# Shaping a nanobody against an anti-sigma factor antagonist

The target is an anti-sigma factor antagonist, or possibly one domain of it, from an Acidobacteriota bacterium: MLEIKKEQVEPDIVVLHLSGRIGMGRTAEDLESAIQDLIQQNVSKVIVDLADVQRVDSTGFGTLVTSSQKLKRLSGEMRVVGAHGVVEEIAHSSQIPRIVPFHATLADAVAAFHSA

The starting binder is a 118-residue nanobody: EVQLVESGGGLVQPGGSLRLSCTASGMISNILFMGWYRQAPGNQRELAATIFIGDVTLYADSVKGRFTISRDKNTVYLQMNSLKPEDTAVYYCHLFQLPSSDGTVEYWGQGTQVTVSS

A model of the two together, with the target as the first chain:
């Protein structure tokens, strides 16, 4: 089960606050749809906040990776914040951060968009 | 618990081609990515190519444009074209998966030798 709350933090930067789990079926579809809706609204700087996310399976990581590439093709970027527990361990031990930048805090991710 | 079986290595002349394959068997769960690392004599193991779920690929700069990674279910392929003597190495299949117990698990193959020499 996944809950998604949208927050605009700057005119061109939107945060998706996720709660629960990201995986197969409807949860990954819900995340993908939320990102597609932002793209249709001409928002291409997206922060995905995982602070309340306990689990991401391989389908969930796949959605993050493919959505990041979609945003990059539109001259945007996805950044991830708040990863913890096993999700953070996967980020540190894998190649995923080379595709989707991870930051410790929302403020760090916003600052990264400003220095780009 | 997961076994990776590589094949396709061998001796080839500069400019030649080889196709590596690696099949994962055993207790396969949620594969996040598969790929190939290589290690030349006297060097550390380095990334050659990785393919993620969703078919997003990552290549080392030294092989970009010459190597192509692809995946079909639990098998990953590395098409190696325009091979150079510098590509001589043992190539290791790599698998990263998310087991049901919330741990991360990675596996390595035994390695297959690729030798590019005239």
């Amino acid at each position: 089960m996944l809950e998604i709350k949208k927050e605009q933090v700057e005119p061109d930067i939107v945060v998706l606050h996720l709660s629960g789990r990201i995986g197969m079926g409807r949860t990954a579809e819900d995340l993908e749809s939320a990102i597609q809706d932002l793209i249709q609204q001409n928002v291409s700087k997206v922060i995905v906040d995982l602070a309340d996310v306990q689990r991401v399976d391989s389908t969930g990581f796949g959605t993050l990776v493919t959505s990041s590439q979609k945003l990059k093709r539109l001259s945007g970027e996805m950044r991830v914040v708040g990863a913890h527990g096993v999700v953070e361990e996967i980020a540190h031990s894998s190649q995923i951060p080379r595709i989707v930048p991870f930051h410790a805090t929302l403020a760090d991710a916003v600052a990264a968009f400003h220095s780009a | 618990e997961v076994q990776l079986v590589e094949s396709g290595g061998g001796l080839v002349q500069p400019g030649g081609s080889l196709r590596l394959s690696c099949t994962a068997s055993g207790m396969i769960s949620n594969i996040l990515f598969m790929g190939w690392y290589r290690q030349a004599p006297g060097n550390q193991r380095e990334l050659a190519a990785t393919i993620f779920i969703g078919d997003v690929t990552l290549y080392a700069d030294s092989v970009k444009g010459r190597f192509t990674i692809s995946r079909d279910k639990n098998t990953v392929y590395l098409q190696m074209n325009s091979l150079k003597p510098e590509d001589t190495a043992v190539y290791y299949c790599h698998l990263f998966q998310l087991p049901s117990s919330d741990g991360t698990v990675e596996y390595w193959g035994q390695g297959t030798q690729v030798t590019v020499s005239s």

The site on the target is mostly helical. Hydrophobic Phe61, Val65, Ile90, Ile96 and Ile99 lie among polar Ser58, Thr66, Gln69 and Ser94, while loops supply Arg21, Arg55, Asp57 and Gln95. All three of the nanobody's binding loops, CDR1 to CDR3, reach it. Numbering is sequential along each chain and follows no antibody scheme.

None of these binders has been made or tested; all structures and outcomes are computed.

## CDR1 and CDR3 around the target's Ser58

The binder's Ile31, in CDR1, only grazes the target's Ser58. What is the likely effect of I31M?

Result: A predicted gain in binding, so the edit is kept. Met31 grazes Ser58 too, and the contacts leave the gain unexplained.

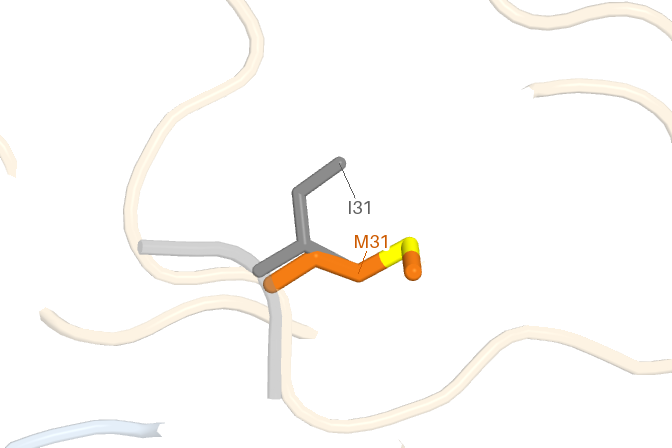
I31M, with no target residue near enough to draw; close-ups show old side chains in gray, new ones in orange and target residues in blue. These views use one predicted model apiece and draw its polar contacts as dashes; some don't hold up in repeat predictions, and the text doesn't count them.

In CDR3, Leu98 packs against the target's Asp57, Ser58, Phe61 and Ile90, while Ser101 and Asp102 make no lasting contact. How do L98I, S101D and D102G together alter recognition?

Result: Predicted recognition improves, and all three edits carry forward. Ile98 keeps the packing and adds backbone hydrogen bonds with Ser58. Asp101 bonds through backbone to the target's Arg55, which Gly102 brushes. The binder's Asn30 and Ser100 also gain bonds, to Ser58 and Asp57 respectively. This polar network may account for the gain, though no single edit can be credited.

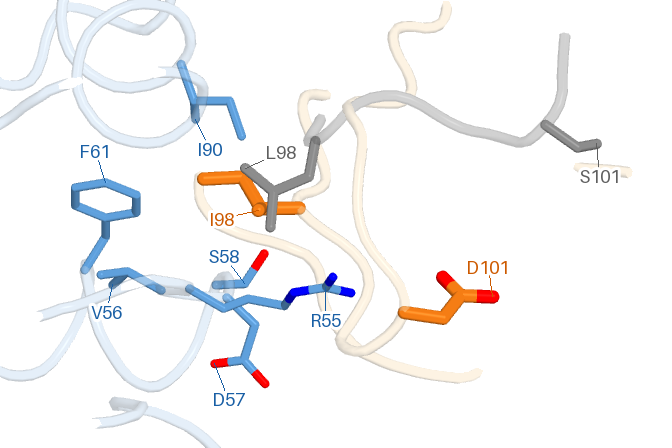
L98I and S101D near the target's Arg55, Asp57, Ser58, Phe61 and Ile90.

In CDR1, Asn30 has a backbone hydrogen bond to the target's Ser58, Leu32 packs against Ser58, Phe61 and Ile96, and Phe33 rests on Gln95. Do N30Y, L32S and F33T hurt binding?

Result: Yes, predicted binding falls. None of the three new residues holds a steady contact. Small, polar Ser32 probably leaves bare the hydrophobic surface that leucine covers.

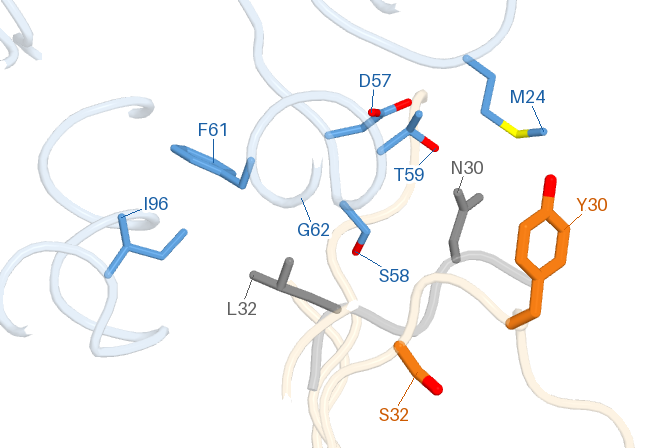
L32S and N30Y near the target's Met24, Ser58, Phe61 and Ile96.

Back in the best design so far, the binder's Phe33 lies against the target's Gln95. Does F33I alone help or harm?

Result: It harms predicted binding. Ile33 only skims the target's Ser94 and Ile96, and the binder's Leu32 loses Ile96. A side chain that branches so near the backbone may sit awkwardly here.

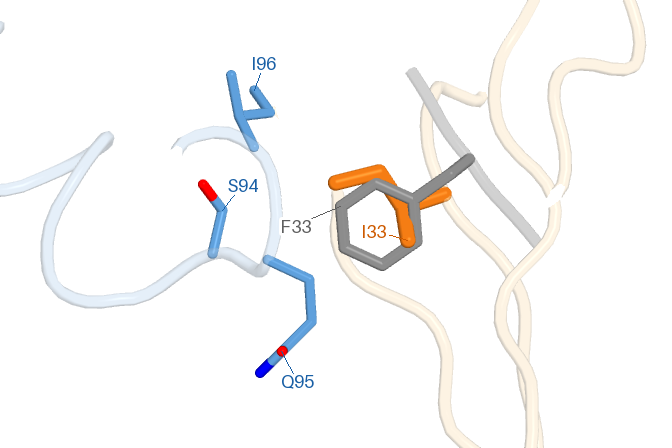
F33I beside the target's Ser94, Gln95 and Ile96.

## The hydrophobic patch and its rim

The binder's Leu58 packs against the target's Gln95 and Arg98, its Ile98 covers Phe61 and Ile90, and its Asp101 bonds to Arg55. What happens if we introduce L58T, I98K and D101Q?

Result: Predicted binding drops sharply, and no reliable bound arrangement emerges. Burying lysine's charge against Phe61 and Ile90 is a plausible cause, but the other edits may contribute.

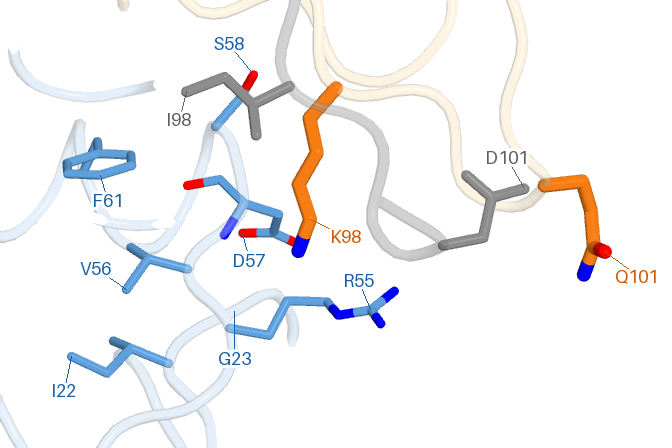
I98K and D101Q laid onto the earlier design's pose, near the target's Arg55, Asp57, Ser58 and Phe61.

The binder's Leu32 covers the target's Ser58, Phe61 and Ile96, its Phe33 meets Gln95, and its Phe96 meets Ser94. Are L32G, F33I and F96M worth making?

Result: Probably not; binding is predicted to fall. Met96 still packs against Ser94, but Ile33 hardly reaches it, and Gly32 merely brushes Ser58. F33I is unfavorable alone, and removing the leucine side chain probably adds to the cost.

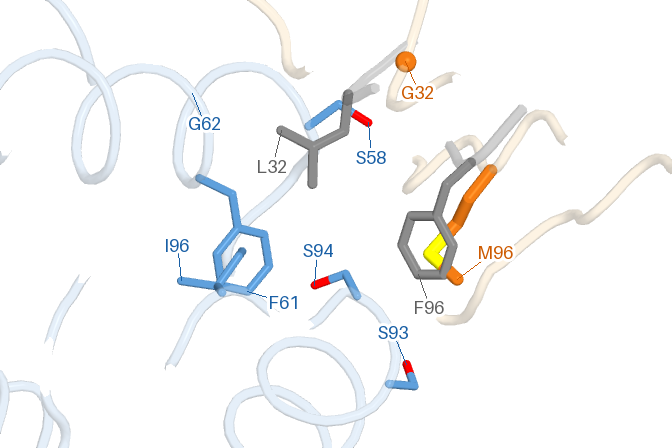
L32G and F96M near the target's Ser58, Phe61, Ser94 and Ile96.

The binder's Asn30, Leu32 and Ile53 all meet the target's Ser58, and its Ser100 hydrogen-bonds to Arg55 and Asp57. What is the likely effect of N30P, L32I, I53L and S100R?

Result: A large predicted loss. Pro30, which has no backbone NH, loses the Ser58 bond. Ile32 no longer packs against Phe61 or Ile96, Leu53 makes only glancing contact, and Arg100 keeps the Arg55 bond but loses Asp57. These losses probably add up, and even leucine's isomer may be the wrong shape at position 32.

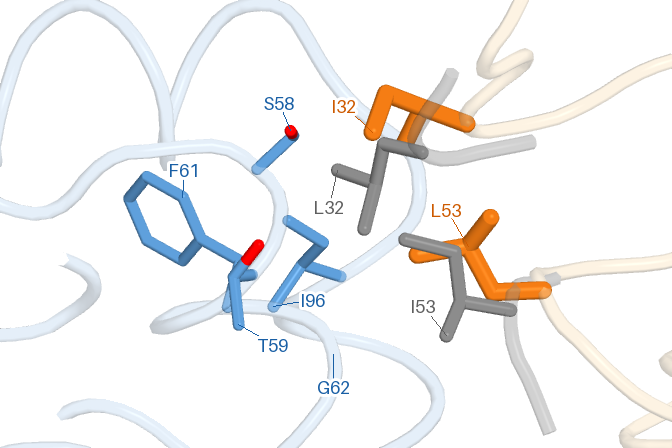
L32I and I53L near the target's Ser58, Phe61, Gly62 and Ile96.

The binder's Asn30 bonds to the target's Ser58, its Phe96 packs against Ser94, and its Gly103 grazes Ile90. How do N30Y, F96N and G103S alter recognition?

Result: Predicted recognition worsens. Tyr30 keeps the bond and reaches the target's Met24, and Ser103 still grazes Ile90. However, Asn96 scarcely meets Ser94, and the binder's Ser100 and Thr104 lose contacts. Losing the aromatic ring may loosen CDR3.

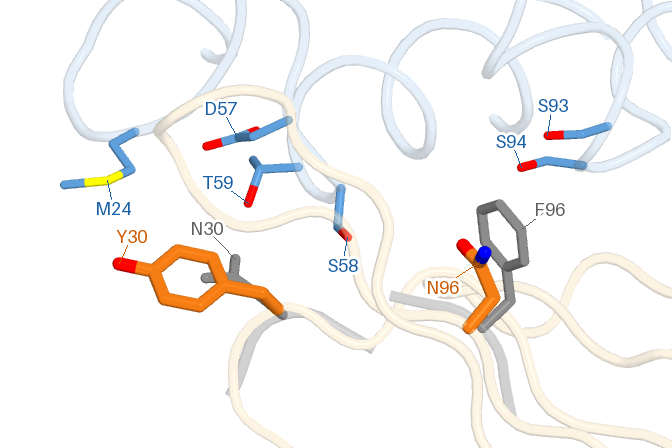
N30Y and F96N near the target's Met24, Ser58, Ser93 and Ser94.

In CDR2, Phe52 packs against the target's Val65, Gln95 and Ile99. The binder's Met31 and Gly103 graze Ser58 and Ile90 respectively, and its Glu106 has no steady partner. Do M31V, F52Y, G103R and E106Q hurt binding?

Result: No, they are predicted to help, and all four carry forward. Tyr52 packs against the target's Ile96 and Ile99 and hydrogen-bonds to the backbone of Ser94. Val31 still grazes Ser58, while Arg103 and Gln106 make no lasting contact. Tyrosine is the likeliest contributor, since it adds a polar anchor while keeping a ring, but it is not tested alone.

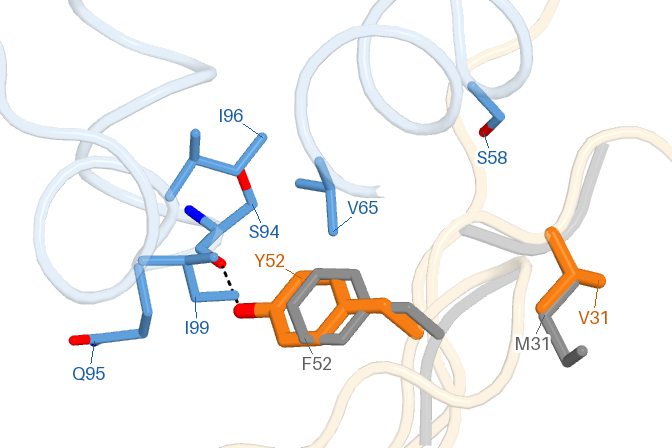
F52Y and M31V near the target's Ser58, Ser94, Ile96 and Ile99.

## The edges of the interface near the target's Ile90 and Asp57

In CDR3, Thr104 packs against the target's Ile90. Does T104N help or harm?

Result: Neither, really, in the prediction, so Thr104 stays. Asn104 packs against Ile90 too, suggesting that this contact is not particular about the side chain.

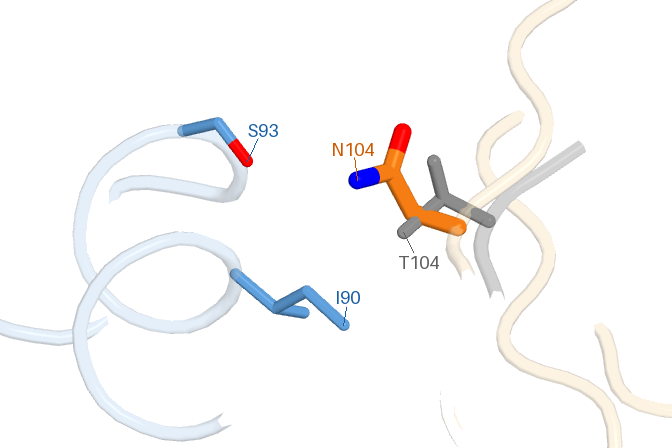
T104N beside the target's Ile90 and Ser93.

The binder's Ser100 now only brushes the target's Arg21 and Asp57. What happens if we introduce S100D?

Result: Predicted binding stays put, and the edit is not kept. Asp100 brushes the same pair, perhaps too loosely for either charge to matter.

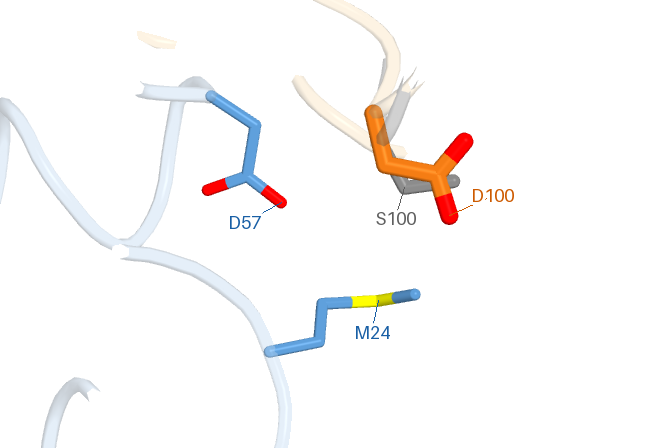
S100D near the target's Met24 and Asp57.

The binder's Phe33 now packs against the target's Ser94 and its Thr104 against Ile90, while its Asp55 has no steady contact. Are F33A, D55G and T104G worth making?

Result: Probably, yes. A gain is predicted, and all three are kept. Ala33 and Gly55 make no lasting contact, and Gly104 only skims Ile90. Elsewhere, the binder's Phe96 gains packing with Ile90 and its Leu58 with Ile99, although several contacts with Ser58 disappear. Smaller neighbors may let these hydrophobic side chains settle closer.

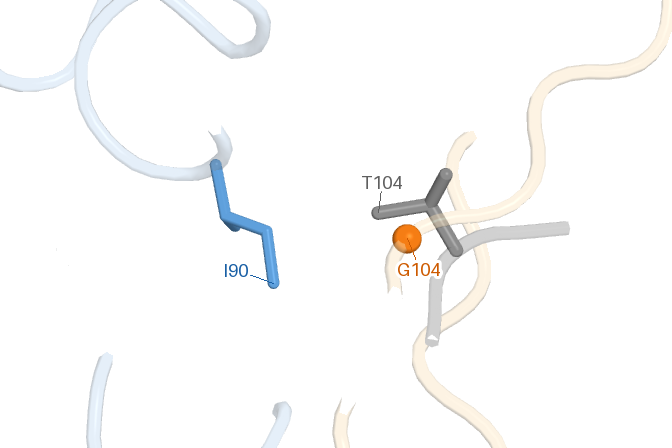
T104G beside the target's Ile90.

## CDR2 and its neighbors along the target's helices

The binder's Tyr52 bonds to the target's Ser94 and covers Ile96 and Ile99, while its Phe96 covers Ile90, Ser93 and Ser94. Its Asn30 and Gly54 graze Ser58 and Thr66 respectively. What is the likely effect of N30S, Y52N, G54Y and F96H?

Result: A large predicted loss, with no dependable pose from which to read contacts. Making both aromatic residues smaller and more polar probably strips away important packing, and a bulky Tyr54 may add strain.

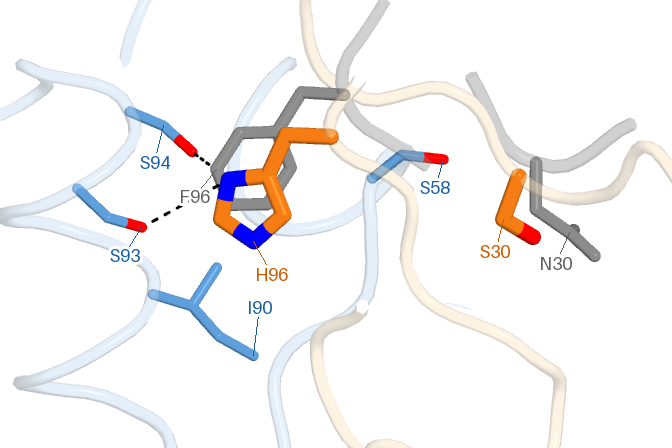
F96H and N30S near the target's Ser58, Ile90, Ser93 and Ser94.

The binder's Ile53 skims the helix around the target's Gly62, its Val56 packs against Val65, Thr66 and Gln69, and its Ile98 covers Asp57, Ser58, Phe61 and Ile90. How do I53S, V56T and I98W alter recognition?

Result: Predicted recognition worsens greatly. Ser53 still skims the helix, and Thr56 trades Thr66 for Ile99. Trp98 reaches the target's Val56 and Val87, and the binder's Arg103 gains a salt bridge with Glu89, but its Asp101 loses Arg55. The new contacts do not explain the loss; tryptophan's bulk may displace CDR3, or the more polar CDR2 may fit less well.

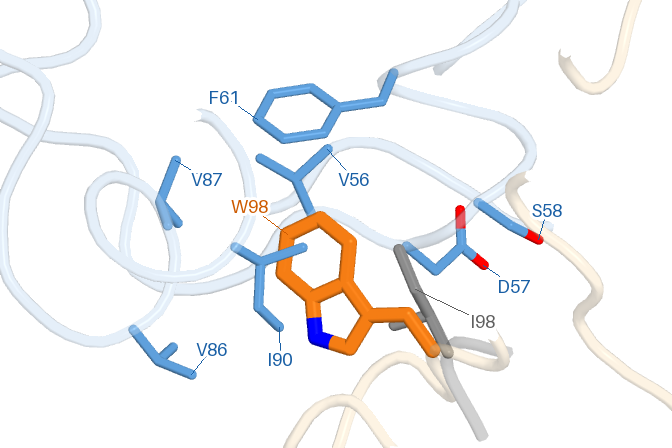
I98W among the target's Val56, Phe61, Val87 and Ile90.

The binder's Val31 makes only glancing contact with the target's Ser58. Does V31N hurt binding?

Result: Yes, predicted binding falls. Asn31 touches Ser58 just as lightly, and the binder's Asn30, Leu32 and Ile98 even regain backbone bonds to it. The contacts offer no explanation, though a nonpolar residue here may help shape CDR1.

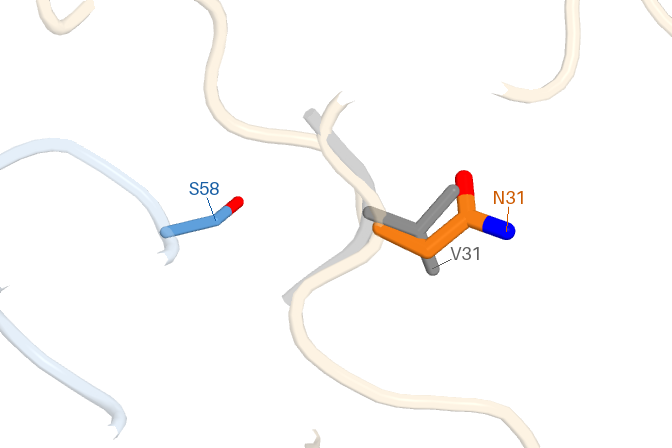
V31N beside the target's Ser58.

The binder's Tyr59 has a backbone hydrogen bond to the target's Arg98. Does Y59E help or harm?

Result: Neither, by prediction, and Tyr59 stays. Glu59 holds no steady contact, so the bond appears dispensable.

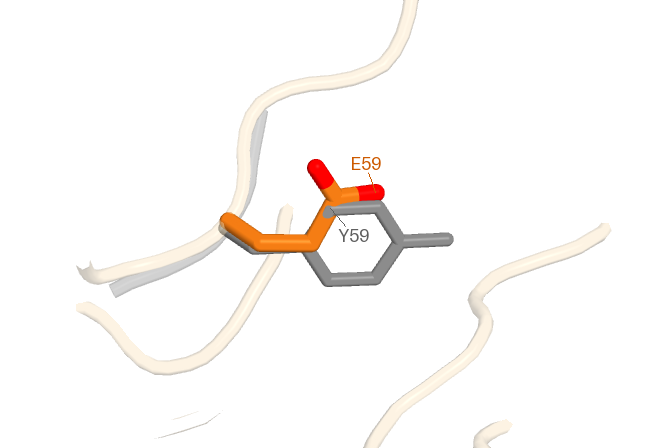
Y59E, with no target residue near enough to draw.

The binder's Tyr52 bonds to the target's Ser94 backbone, its Arg103 sits near the like-charged Arg55, and its Gly104 grazes Ile90. What happens if we introduce Y52F, R103K and G104T?

Result: Predicted binding decreases. Phe52 packs against the target's Val65, Ile96 and Ile99 but has no hydroxyl to bond with Ser94. Lys103 makes no steady contact, and Thr104 packs against Ile90. This again suggests a role for the hydroxyl, though the other edits could be responsible.

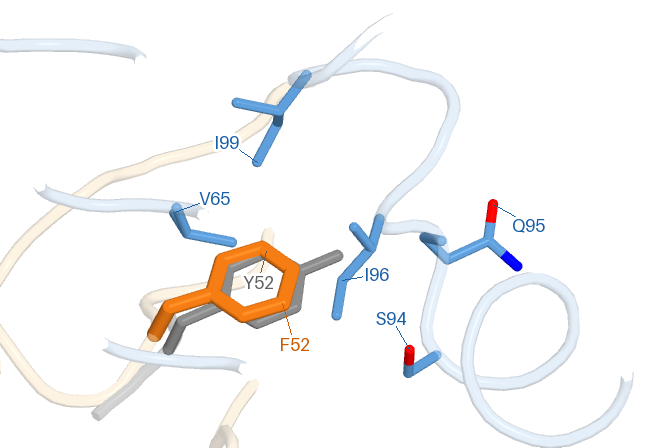
Y52F near the target's Val65, Ser94, Ile96 and Ile99.

The binder's Gly54 grazes the target's Thr66 and its Ser100 grazes Arg21. Its Val56 packs against Val65, Thr66 and Gln69, and its Phe96 against Ile90, Ser93 and Ser94. Are G54F, V56L, F96D and S100M worth making?

Result: Probably not; predicted binding falls steeply. Phe54 packs against Gly62 and Thr66, Leu56 trades Thr66 for Ile99, and Met100 meets Arg21, Arg55 and Asp57. Asp96 hydrogen-bonds to Ser94 but leaves Ile90. A charge in place of that ring, or crowding at position 54, may outweigh the added contacts.

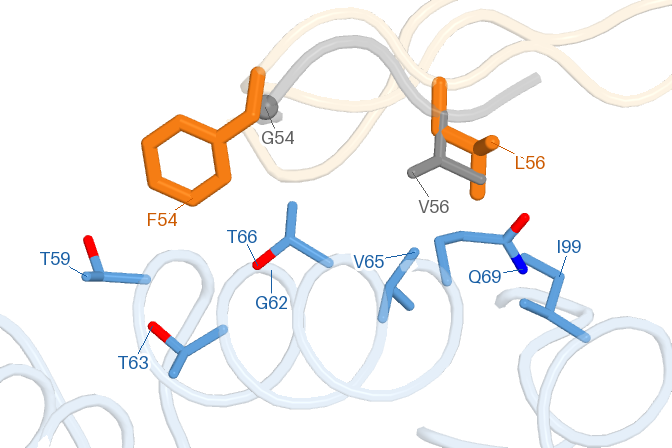
V56L and G54F near the target's Gly62, Val65, Thr66 and Gln69.

In the best design so far, the binder's Tyr59 still bonds through backbone to the target's Arg98. What is the likely effect of Y59G?

Result: No real change is predicted, and the edit is not kept. Gly59 loses the contact, as glutamate does, so neither bond nor ring seems to contribute much.

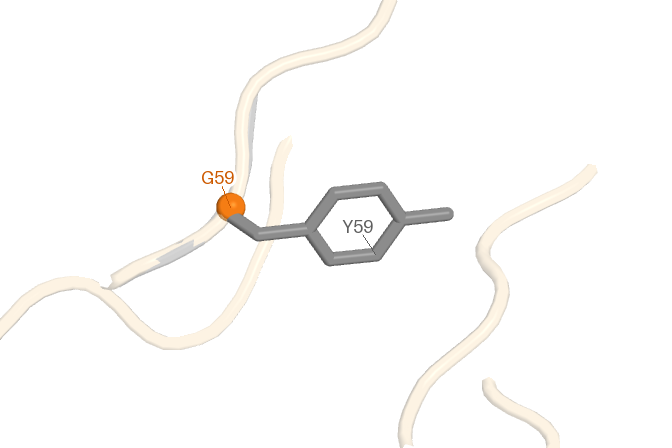
Y59G, with no target residue near enough to draw.

## The whole interface

The best design overall is the one completed by F33A, D55G and T104G: EVQLVESGGGLVQPGGSLRLSCTASGMISNVLAMGWYRQAPGNQRELAATIYIGGVTLYADSVKGRFTISRDKNTVYLQMNSLKPEDTAVYYCHLFQIPSDGRGVQYWGQGTQVTVSS

It also carries I31V, F52Y, L98I, S101D, D102G, G103R and E106Q relative to the start. It is predicted to bind far better than the starting nanobody, and its interface is modelled with confidence.

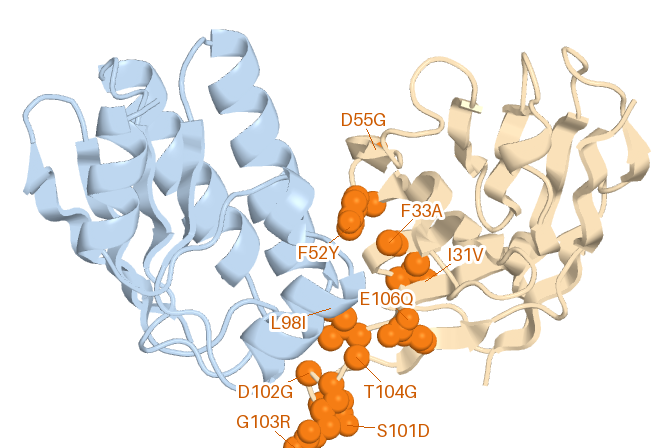
The final complex, with the target in pale blue, the binder in pale orange and side chains that differ from the start as orange spheres.

What does this target want from a binder? The predictions favor well-fitted nonpolar cover: the binder's Leu32 and Ile98 on the target's Ser58 and Phe61, its Phe96 on Ile90 and Ser94, its Val56 on Val65, and its Leu58 beside Ile99. At binder position 52 they favor tyrosine, which combines packing with a hydrogen bond to the target's Ser94 backbone. Most of these preferences rest on grouped edits and remain inferences.

Around that core, the predictions favor a nonpolar residue at binder position 31 and, as a set, small residues at 33, 55 and 104. Position 59 tolerates very different side chains. The predictions disfavor isoleucine at 33, and designs with shrunken side chains at 32, polar or charged ones at 96, lysine or tryptophan at 98, or large rings at 54. Extra contacts alone do not ensure better predicted binding.